# Designing a nanobody against Salmonella FtsQ

The nanobody covered a surface of FtsQ, a cell division protein from Salmonella enterica, where a strand ran beside a helical region. The strand offered backbone groups for hydrogen bonding, while the helices presented aliphatic and aromatic side chains among glutamines and arginines.

Target sequence: MLYGPEGSASEVLQGYREMGQVLAKDKFTLKEAAMTARRSWQLTLNNGIKLNLGRGDTMKRLARFVELYPVLQQQAANRWQTD

Starting nanobody: QVQLVESGGGLVQAGGSLRLSCAVSGRTSGILVVGWFRQAPGKEREFVATITWLGGKTLYADSVKGRFTISRDTAKNMVFLQMNSLKIEDTALYYCAVRRPEGVNYNDIYDETIYWGQGTQVTVSS

Predicted starting complex, target first:
């Protein structure tokens, strides 16, 4: 599902495609992408996580999330082993 | 907000096999890891196995390596533990557990909560 202000369909679609490529590196897929009139982005991922990327530097923030998330999963698993 | 229901426990002879299942429902978004723990009478609860929800990377307690296999089905929100070559010392109450952030946005991913099931009994006889 793609959401955006009136007249923004191609901009939202382009953002969806670019963000989808970044997310696919770690097997994320987009369920929803929404852009507001102020060009603030919100994404919903296949695991239900909602990302509030804001406006400006949205691709940098998304790349940061993609880099960090697998580390958080591994750290959570490791903490259970040493419980 | 997350409910976990274990099943598949029972009485089994040493050397036998069982498959445990865990159904995860409620707020299942943003699950980081799922796992199995066990507690024998008079002992502290101990880690058995965990798997990352995305990517499927596994860790096992040394006592079960090579005998137990954890898996999950992210589409059905199910977690499984295949237990082979069961030993008497595997007798315990087995718990499913989930670790997920309290919220589901980027800022909340660090603030984890652990949800536990009620357990399913596994009894291994000689």
């Amino acid at each position: 599902m793609l959401y955006g202000p009136e007249g923004s369909a191609s901009e939202v679609l382009q953002g969806y495609r670019e963000m989808g490529q970044v997310l696919a590196k770690d097997k994320f897929t987009l369920k929803e992408a929404a852009m507001t009139a102020r060009r603030s982005w919100q994404l919903t991922l296949n695991n239900g996580i909602k990302l509030n990327l804001g406006r400006g530097d949205t691709m940098k923030r998304l790349a940061r999330f993609v880099e960090l998330y697998p580390v958080l999963q591994q750290q959570a698993a490791n903490r259970w082993q040493t419980d | 907000q997350v409910q976990l229901v274990e099943s598949g426990g029972g009485l089994v002879q040493a050397g036998g096999s069982l498959r445990l299942s865990c159904a995860v429902s409620g707020r299942t978004s943003g699950i980081l890891v799922v796992g199995w723990f066990r507690q024998a009478p008079g002992k502290e609860r101990e880690f058995v196995a965990t798997i990352t929800w995305l990517g499927g990377k596994t860790l096992y307690a040394d006592s079960v390596k090579g005998r137990f296999t954890i898996s999950r089905d992210t589409a059905k929100n199910m977690v499984f533990l295949q237990m082979n070559s069961l030993k008497i010392e595997d007798t315990a109450l087995y718990y499913c557990a989930v670790r997920r952030p309290e919220g589901v946005n980027y800022n909340d991913i660090y603030d984890e909560t652990i949800y536990w099931g009620q357990g399913t009994q596994v009894t291994v006889s000689s």

At the start, the binder's CDR3 loop paired with the backbone of FtsQ Lys50 and reached across to FtsQ Phe65, Leu72 and Arg79. CDR1 and CDR2 lay along the helix around FtsQ Gln73, and the binder's framework residues Phe37 and Phe47 met FtsQ Trp80.

All structures and binding effects here came from computation, not experiment. Each mutant was built on and compared with the working design, the best one up to that point. Substitutions were always in the binder, numbered sequentially along its chain, and target residues are labelled as such.

## 1. Positions 30 and 33

Arginine in place of Gly30, with aspartate in place of Val33, was computed to be unfavorable. In CDR1, Gly30 had shared a backbone hydrogen bond with FtsQ Asn47, and Val33 had rested against FtsQ Gln73, Ala76, Ala77 and Trp80. The mutant could not be placed reliably, so its contacts were unknown. A carboxylate in that largely nonpolar patch may have been costly.

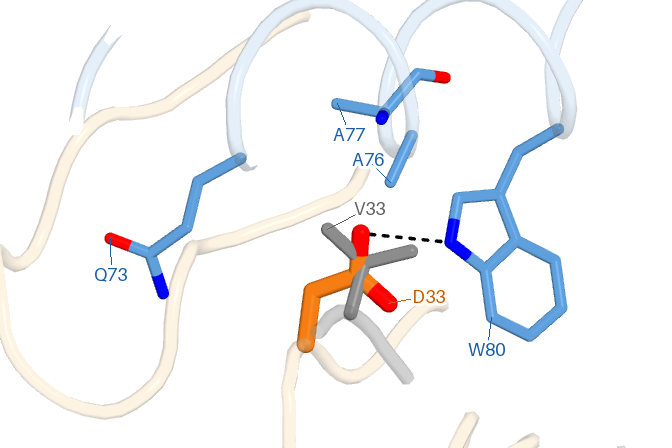
Aspartate (orange) in place of Val33 (gray), with FtsQ Gln73, Ala76, Ala77 and Trp80 in blue. These views use one predicted model apiece and draw its polar contacts as dashes; the description keeps to bonds found in a majority of the models.

## 2. Positions 32 and 35

The predicted effect of valine in place of Leu32 and isoleucine in place of Gly35 was negative. Leu32 had leaned on FtsQ Tyr69, while Gly35, also in CDR1, had grazed FtsQ Trp80. No dependable arrangement emerged for the mutant, leaving shorter reach at 32 and crowding at 35 as conjectures.

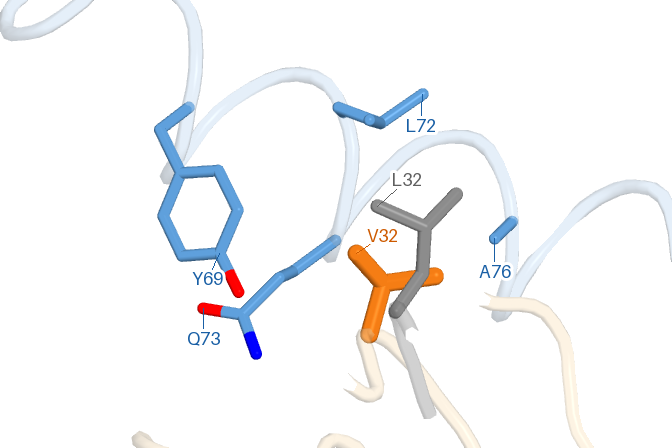
Valine in place of Leu32, near FtsQ Tyr69, Leu72, Gln73 and Ala76.

## 3. Positions 50 and 110

With methionine in place of Thr50 and valine in place of Tyr110, the nanobody was less likely to bind, by the model. Thr50 in CDR2 had touched FtsQ Ala77 and Trp80, and Tyr110 in CDR3 had covered FtsQ Leu72. Lengthening the first or shrinking the second could have spoiled the fit, but the modelled complex was too uncertain to tell.

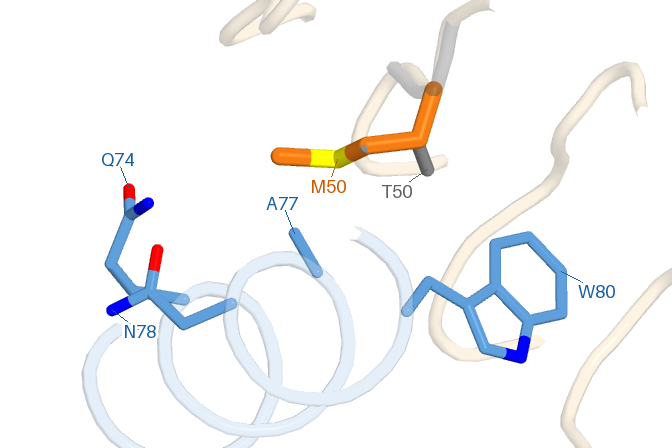
Methionine in place of Thr50, overlaid on the earlier design's pose, with FtsQ Ala77 and Trp80.

## 4. Positions 97 and 103

Proline in place of Ala97, with threonine in place of Gly103, was computed to be favorable. Proline kept alanine's contact with FtsQ Trp80, and threonine met FtsQ Lys50 where glycine had lacked a steady partner. Elsewhere, Thr50 gained a hydrogen bond to FtsQ Trp80, while Ile31 lost one to FtsQ Tyr69. Both substitutions restricted backbone freedom and may have steadied CDR3. Both entered the working design.

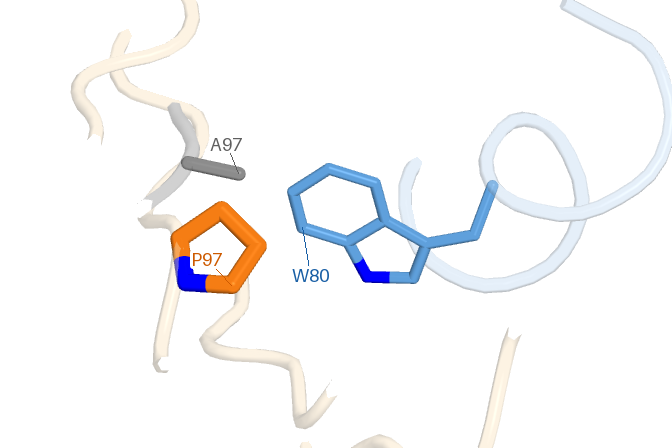
Proline in place of Ala97, beside FtsQ Trp80.

## 5. Positions 50 and 103

Arginine in place of Thr50 and isoleucine in place of Thr103 had a negative predicted effect. Arginine still lay against FtsQ Ala77 and Trp80, but hydrogen-bonded to the alanine's backbone instead of the tryptophan. Isoleucine preserved the contact with FtsQ Lys50. Arg99 also lost a salt bridge to FtsQ Asp83, so the cost may have come from rearranged polar contacts.

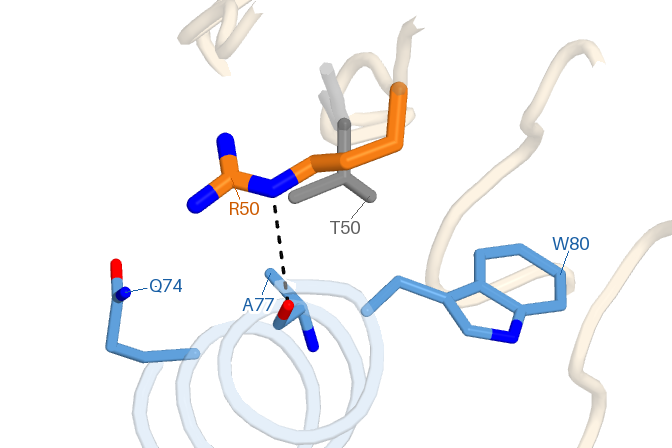
Arginine in place of Thr50, with FtsQ Gln74, Ala77 and Trp80.

## 6. Positions 29 and 32

Proline in place of both Ser29 and Leu32 made binding much less likely, by the model. Ser29 had contacted FtsQ Asn47, and Leu32 had lain against FtsQ Tyr69 and Ala76. The mutant's position on the target was unresolved. With their constrained rings and missing amide hydrogens, the prolines may have distorted CDR1.

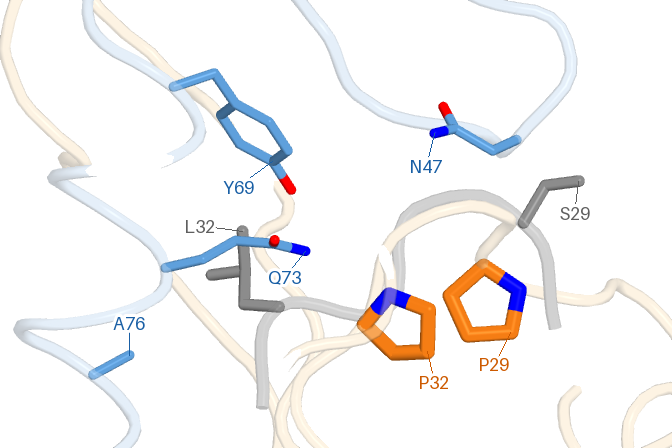
Prolines in place of Ser29 and Leu32, near FtsQ Asn47, Tyr69, Gln73 and Ala76.

## 7. Positions 54 and 104

The predicted effect of serine in place of Leu54 and isoleucine in place of Val104 was positive. In CDR2, serine gave up leucine's contact with FtsQ Tyr69 but added a side-chain hydrogen bond to FtsQ Gln73 alongside the backbone one.

In CDR3, isoleucine retained valine's backbone pairing with FtsQ Lys50 and Asn52 and its contacts with FtsQ Leu51 and Phe65, and also reached FtsQ Ile49 and Leu72. Its extra carbon plausibly filled the space between strand and helix more fully, though this was not tested alone. Asp108 also gained a salt bridge to FtsQ Arg64, and Tyr110 a hydrogen bond to FtsQ Arg79. Both substitutions were kept.

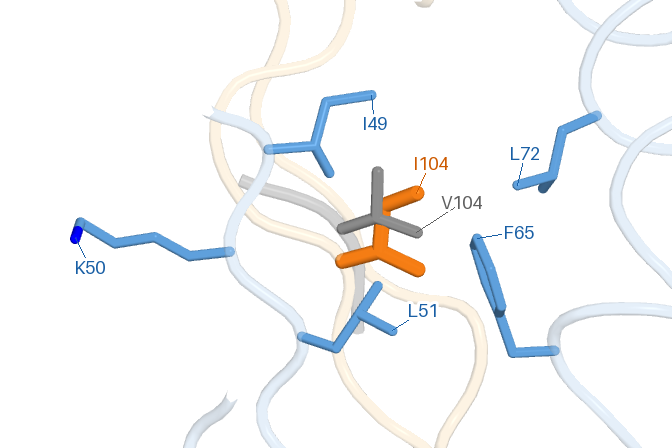
Isoleucine in place of Val104, among FtsQ Ile49, Lys50, Leu51, Phe65 and Leu72.

## 8. Positions 29 and 101

With phenylalanine in place of Ser29 and valine in place of Pro101, the nanobody was more likely to bind, by the model. Serine had only brushed FtsQ Asn47, whereas the ring settled on FtsQ Gly48, whose lack of a side chain left the backbone accessible. Valine, like proline, touched FtsQ Ile49. Added nonpolar contact may have outweighed the hydrogen bonds lost by Gly30 and Arg100. This mutant became the working design.

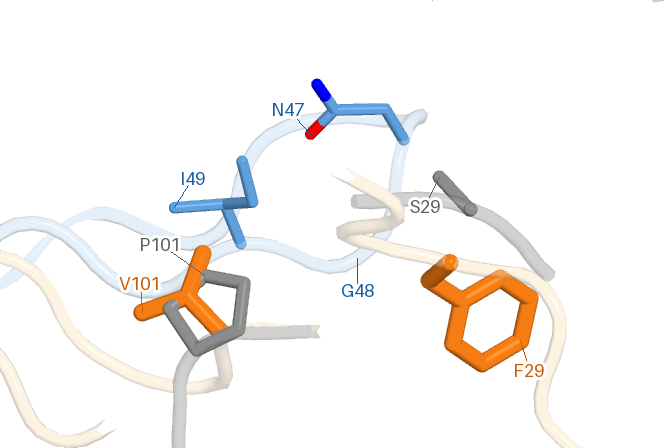
Phenylalanine in place of Ser29 and valine in place of Pro101, with the old binder overlaid on the new pose near FtsQ Asn47, Gly48 and Ile49.

## 9. Positions 29, 33, 97 and 104

Serine in place of Phe29, proline in place of Val33, alanine in place of Pro97 and valine in place of Ile104 were together computed to be unfavorable. Serine hydrogen-bonded to the backbone of FtsQ Asn47 instead of covering the neighboring glycine, and valine no longer reached FtsQ Ile49. Positions 33 and 97 kept their partners, while Thr50 and Ser54 lost side-chain hydrogen bonds. Undoing earlier substitutions probably contributed, but no single change could be blamed.

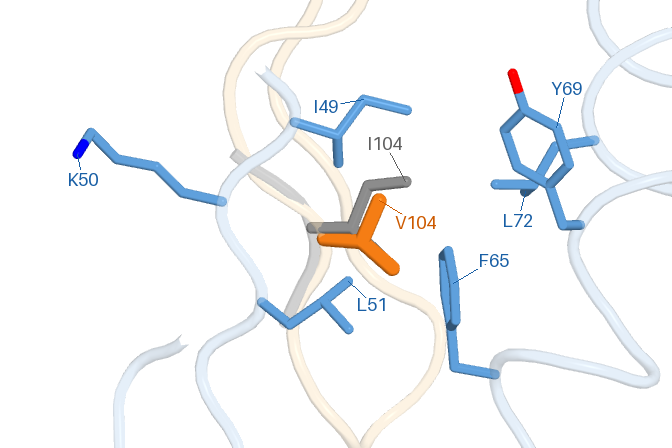
Valine in place of Ile104, with FtsQ Ile49, Leu51, Phe65 and Leu72.

## 10. Positions 33, 57, 100 and 102

Alanine in place of Val33, asparagine in place of Lys57, glutamate in place of Arg100 and serine in place of Glu102 were together computed to be favorable. Alanine stayed against FtsQ Ala76 and Ala77 but withdrew from FtsQ Trp80. In CDR2, asparagine hydrogen-bonded to FtsQ Gln74, which lysine had scarcely reached. Position 100 had no stable contact before or after, and position 102 kept its backbone bond to FtsQ Lys50. An easier fit against the helix or the new hydrogen bond may have helped. All four were carried forward.

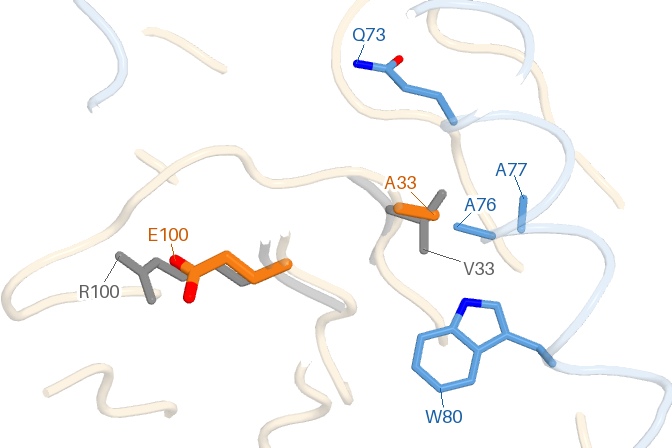
Alanine in place of Val33 and glutamate in place of Arg100, with FtsQ Gln73, Ala76, Ala77 and Trp80.

## 11. Positions 33 and 103

Valine in place of Ala33 and serine in place of Thr103 had a strongly negative predicted effect. Valine touched FtsQ Trp80 again, and serine sat more firmly against FtsQ Lys50 than threonine had. Thr50, however, lost both its hydrogen bond and its packing with that tryptophan, and Thr52 left FtsQ Gln74. Either substitution may have shifted CDR2 on the helix, making the local gains misleading.

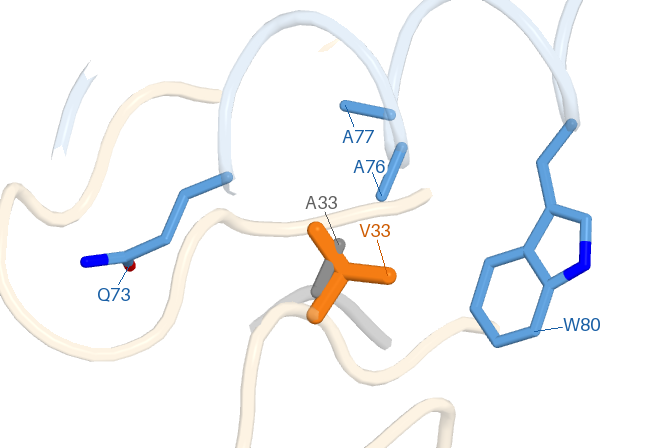
Valine in place of Ala33, facing FtsQ Gln73, Ala76, Ala77 and Trp80.

## 12. Positions 106 and 112

Serine in place of Tyr106, with arginine in place of Glu112, was computed to be highly unfavorable. Serine preserved the backbone bond to FtsQ Asn52 and contact with FtsQ Arg61, but lost the ring's coverage of FtsQ Leu53 and Gly54. Glu112 had formed a salt bridge with FtsQ Arg79, whereas arginine merely skimmed FtsQ Leu72 and Gln75. Arg99 and Tyr110 also lost contacts with FtsQ Arg79. Reduced packing and reversed charge were both plausible causes.

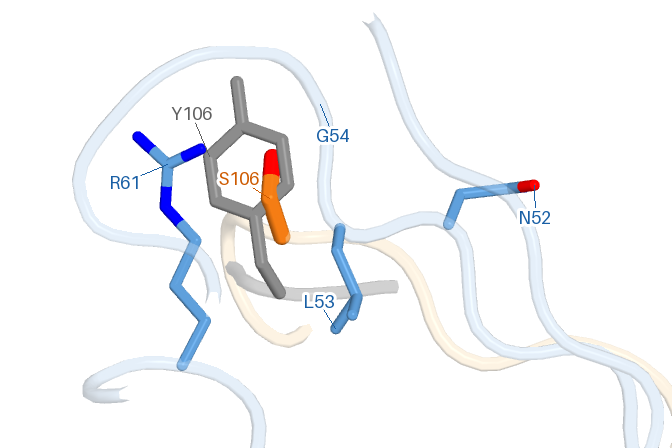
Serine in place of Tyr106, beside FtsQ Asn52, Leu53, Gly54 and Arg61.

## 13. Positions 33 and 112

With phenylalanine in place of Ala33 and tyrosine in place of Glu112, binding was far less likely, by the model. No trustworthy complex was obtained. A ring may have been too large for alanine's spot against FtsQ Ala76 and Ala77, and neutral tyrosine could not reproduce glutamate's salt bridge to FtsQ Arg79.

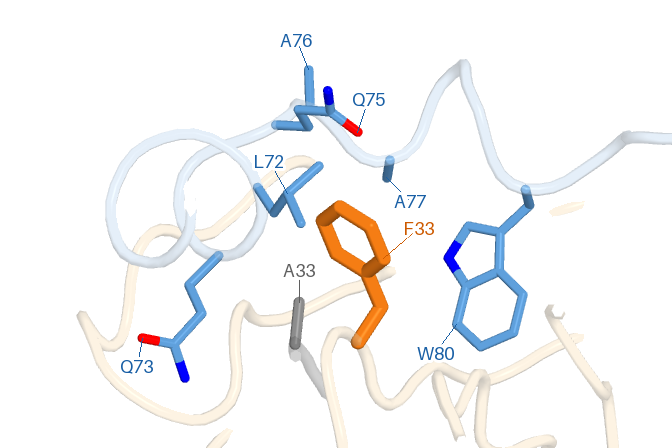
Phenylalanine in place of Ala33, near FtsQ Gln73, Ala76, Ala77 and Trp80.

## 14. Positions 35 and 55

The predicted effect of asparagine in place of Gly35 and alanine in place of Gly55 was negative. Both positions remained marginal, with 35 near FtsQ Trp80 (and now Ala77) and 55 near FtsQ Gln73, so their own contacts explained little. The cost may have been indirect, since the hydrogen bonds from Thr50 to FtsQ Trp80 and from Tyr110 to FtsQ Arg79 disappeared.

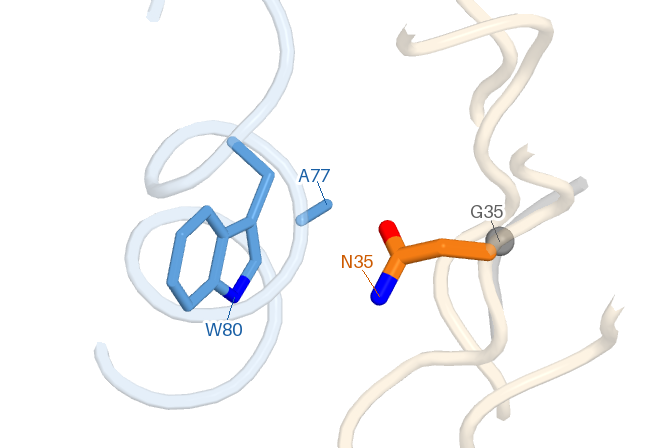
Asparagine in place of Gly35, with FtsQ Ala77 and Trp80.

## 15. Positions 30 and 104

Serine in place of both Gly30 and Ile104 was computed to be strongly unfavorable. Ser30 rested on FtsQ Ile49, which glycine had only grazed. Ser104 maintained the strand pairing and contact with FtsQ Phe65 but lost FtsQ Ile49 and Leu51, and Phe29 came off FtsQ Gly48. This suggested that backbone pairing at 104 needed the support of a sizeable hydrophobic side chain.

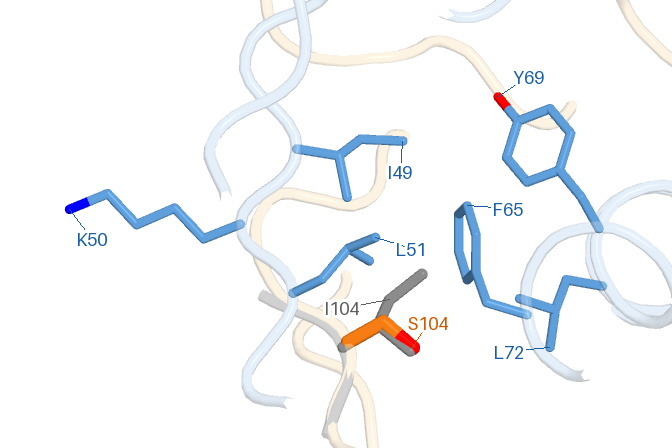
Serine in place of Ile104, among FtsQ Ile49, Lys50, Leu51 and Phe65.

## 16. Positions 33 and 104

Arginine in place of Ala33 and threonine in place of Ile104 had a large negative predicted effect. The mutant's contacts could not be assigned with confidence. Arginine probably crowded the site against FtsQ Ala76 and Ala77, and threonine's hydroxyl may have been ill suited to isoleucine's former neighbors, FtsQ Ile49, Leu51 and Phe65.

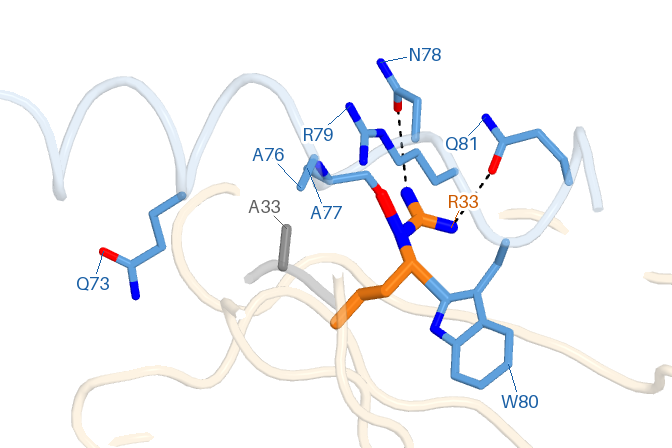
Arginine in place of Ala33, near FtsQ Gln73, Ala76, Ala77 and Trp80.

## 17. Positions 29 and 54

Threonine in place of Phe29, with glycine in place of Ser54, was computed to be about neutral, and the working design was unchanged. Threonine made only glancing contact with FtsQ Asn47 and Gly48. Glycine lost serine's side-chain hydrogen bond to FtsQ Gln73 but kept the backbone one. Unless opposing effects cancelled, neither the ring nor the serine hydroxyl was essential.

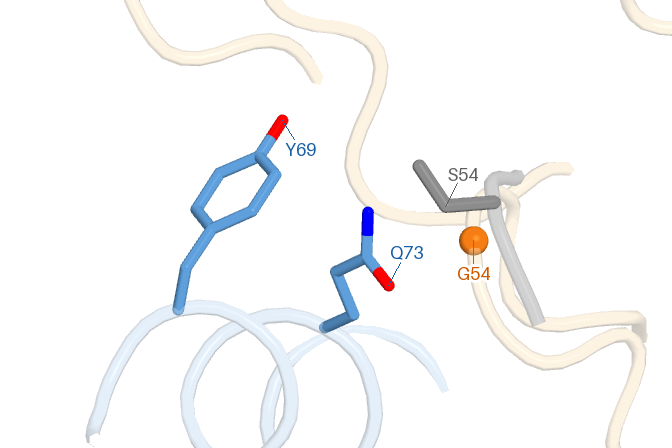
Glycine in place of Ser54, beside FtsQ Tyr69 and Gln73.

## 18. Positions 99 and 103

Asparagine in place of Arg99 and serine in place of Thr103 made binding less likely, by the model. Asparagine still met FtsQ Ala76 and Trp80, but lost arginine's contact with FtsQ Arg79 along with the close approach of like charges. Serine lay against FtsQ Lys50. Thr50 disengaged from FtsQ Trp80 as it had in mutant 11, hinting that the shared Ser103 contributed to both results.

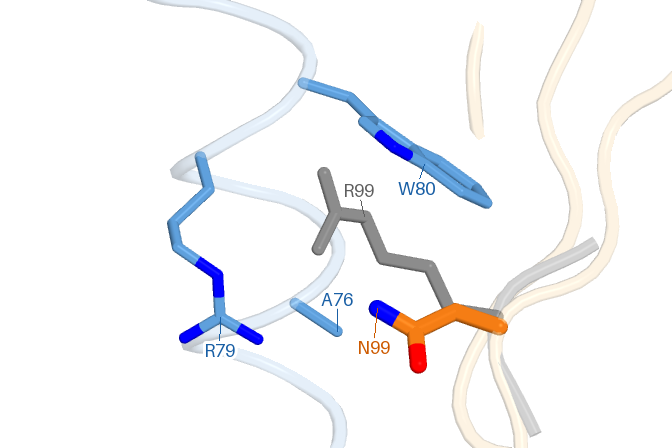
Asparagine in place of Arg99, with FtsQ Ala76, Arg79 and Trp80.

## 19. Positions 35 and 54

For proline in place of Gly35 and glutamine in place of Ser54, the predicted effect was strongly negative. Proline pressed against FtsQ Trp80, which glycine had hardly reached. Glutamine met FtsQ Tyr69 and kept only the backbone bond to FtsQ Gln73. Meanwhile Thr50 lost its hold on FtsQ Trp80, and Thr52 its contact with FtsQ Gln74. The added bulk may have displaced more useful interactions.

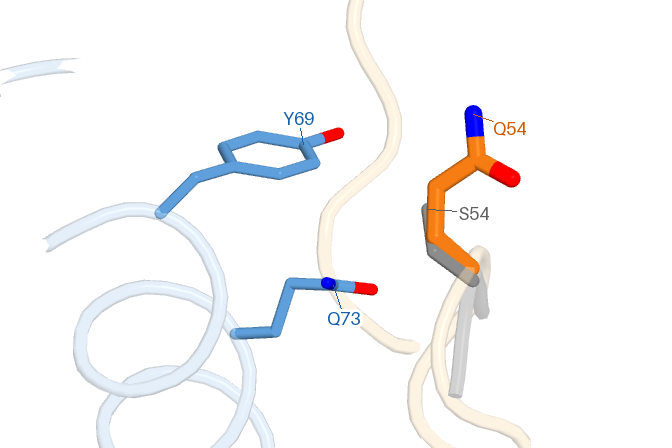
Glutamine in place of Ser54, beside FtsQ Tyr69 and Gln73.

## The resulting design

Mutant 10 was the best overall and was, by the model, far more likely to bind than the starting nanobody. It carried Phe29, Ala33, Ser54, Asn57, Pro97, Glu100, Val101, Ser102, Thr103 and Ile104.

Final sequence: QVQLVESGGGLVQAGGSLRLSCAVSGRTFGILAVGWFRQAPGKEREFVATITWSGGNTLYADSVKGRFTISRDTAKNMVFLQMNSLKIEDTALYYCPVREVSTINYNDIYDETIYWGQGTQVTVSS

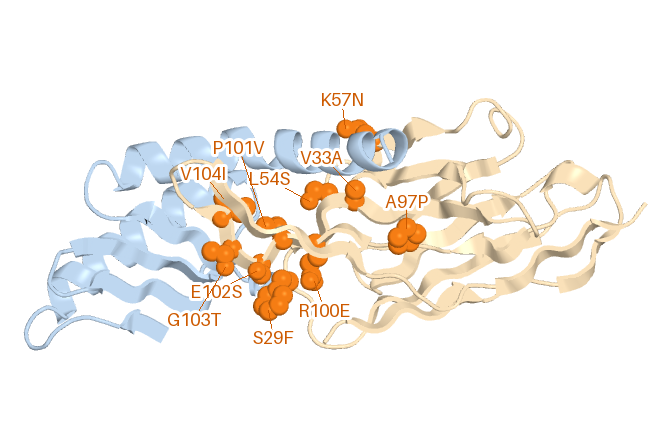
The whole final complex, with FtsQ in pale blue, the binder in pale orange and side chains that differ from the start as orange spheres.

## What FtsQ wanted from a binder

Along the target's strand, the predictions favored CDR3 backbone pairing through positions 102, 104 and 106, supported by hydrophobic side chains: valine at 101, isoleucine at 104 against FtsQ Ile49, Leu51 and Phe65, and tyrosine at 106 over FtsQ Leu53 and Gly54. The favored loop also had threonine at 103, and acidic residues at 108 and 112 opposite FtsQ Arg64 and Arg79.

Along the helix, they favored a small residue at 33 and polar partners in CDR2 for FtsQ Gln73 and Gln74. FtsQ Trp80 was enclosed by the binder's Phe37, Phe47, Thr50, Pro97, Arg99 and Ile114, and loss of its hydrogen bond with Thr50 recurred in unfavorable mutants. Positions 29 and 54 allowed some latitude.

The predictions disfavored bulk or charge at 33, replacement of Gly35, longer side chains at 50, prolines in CDR1, small polar residues at 104 or 106, and removal of the negative charge at 112. Because every mutant combined substitutions, these preferences remained inferences, best supported where different mutants agreed, as at 33, 35 and 104.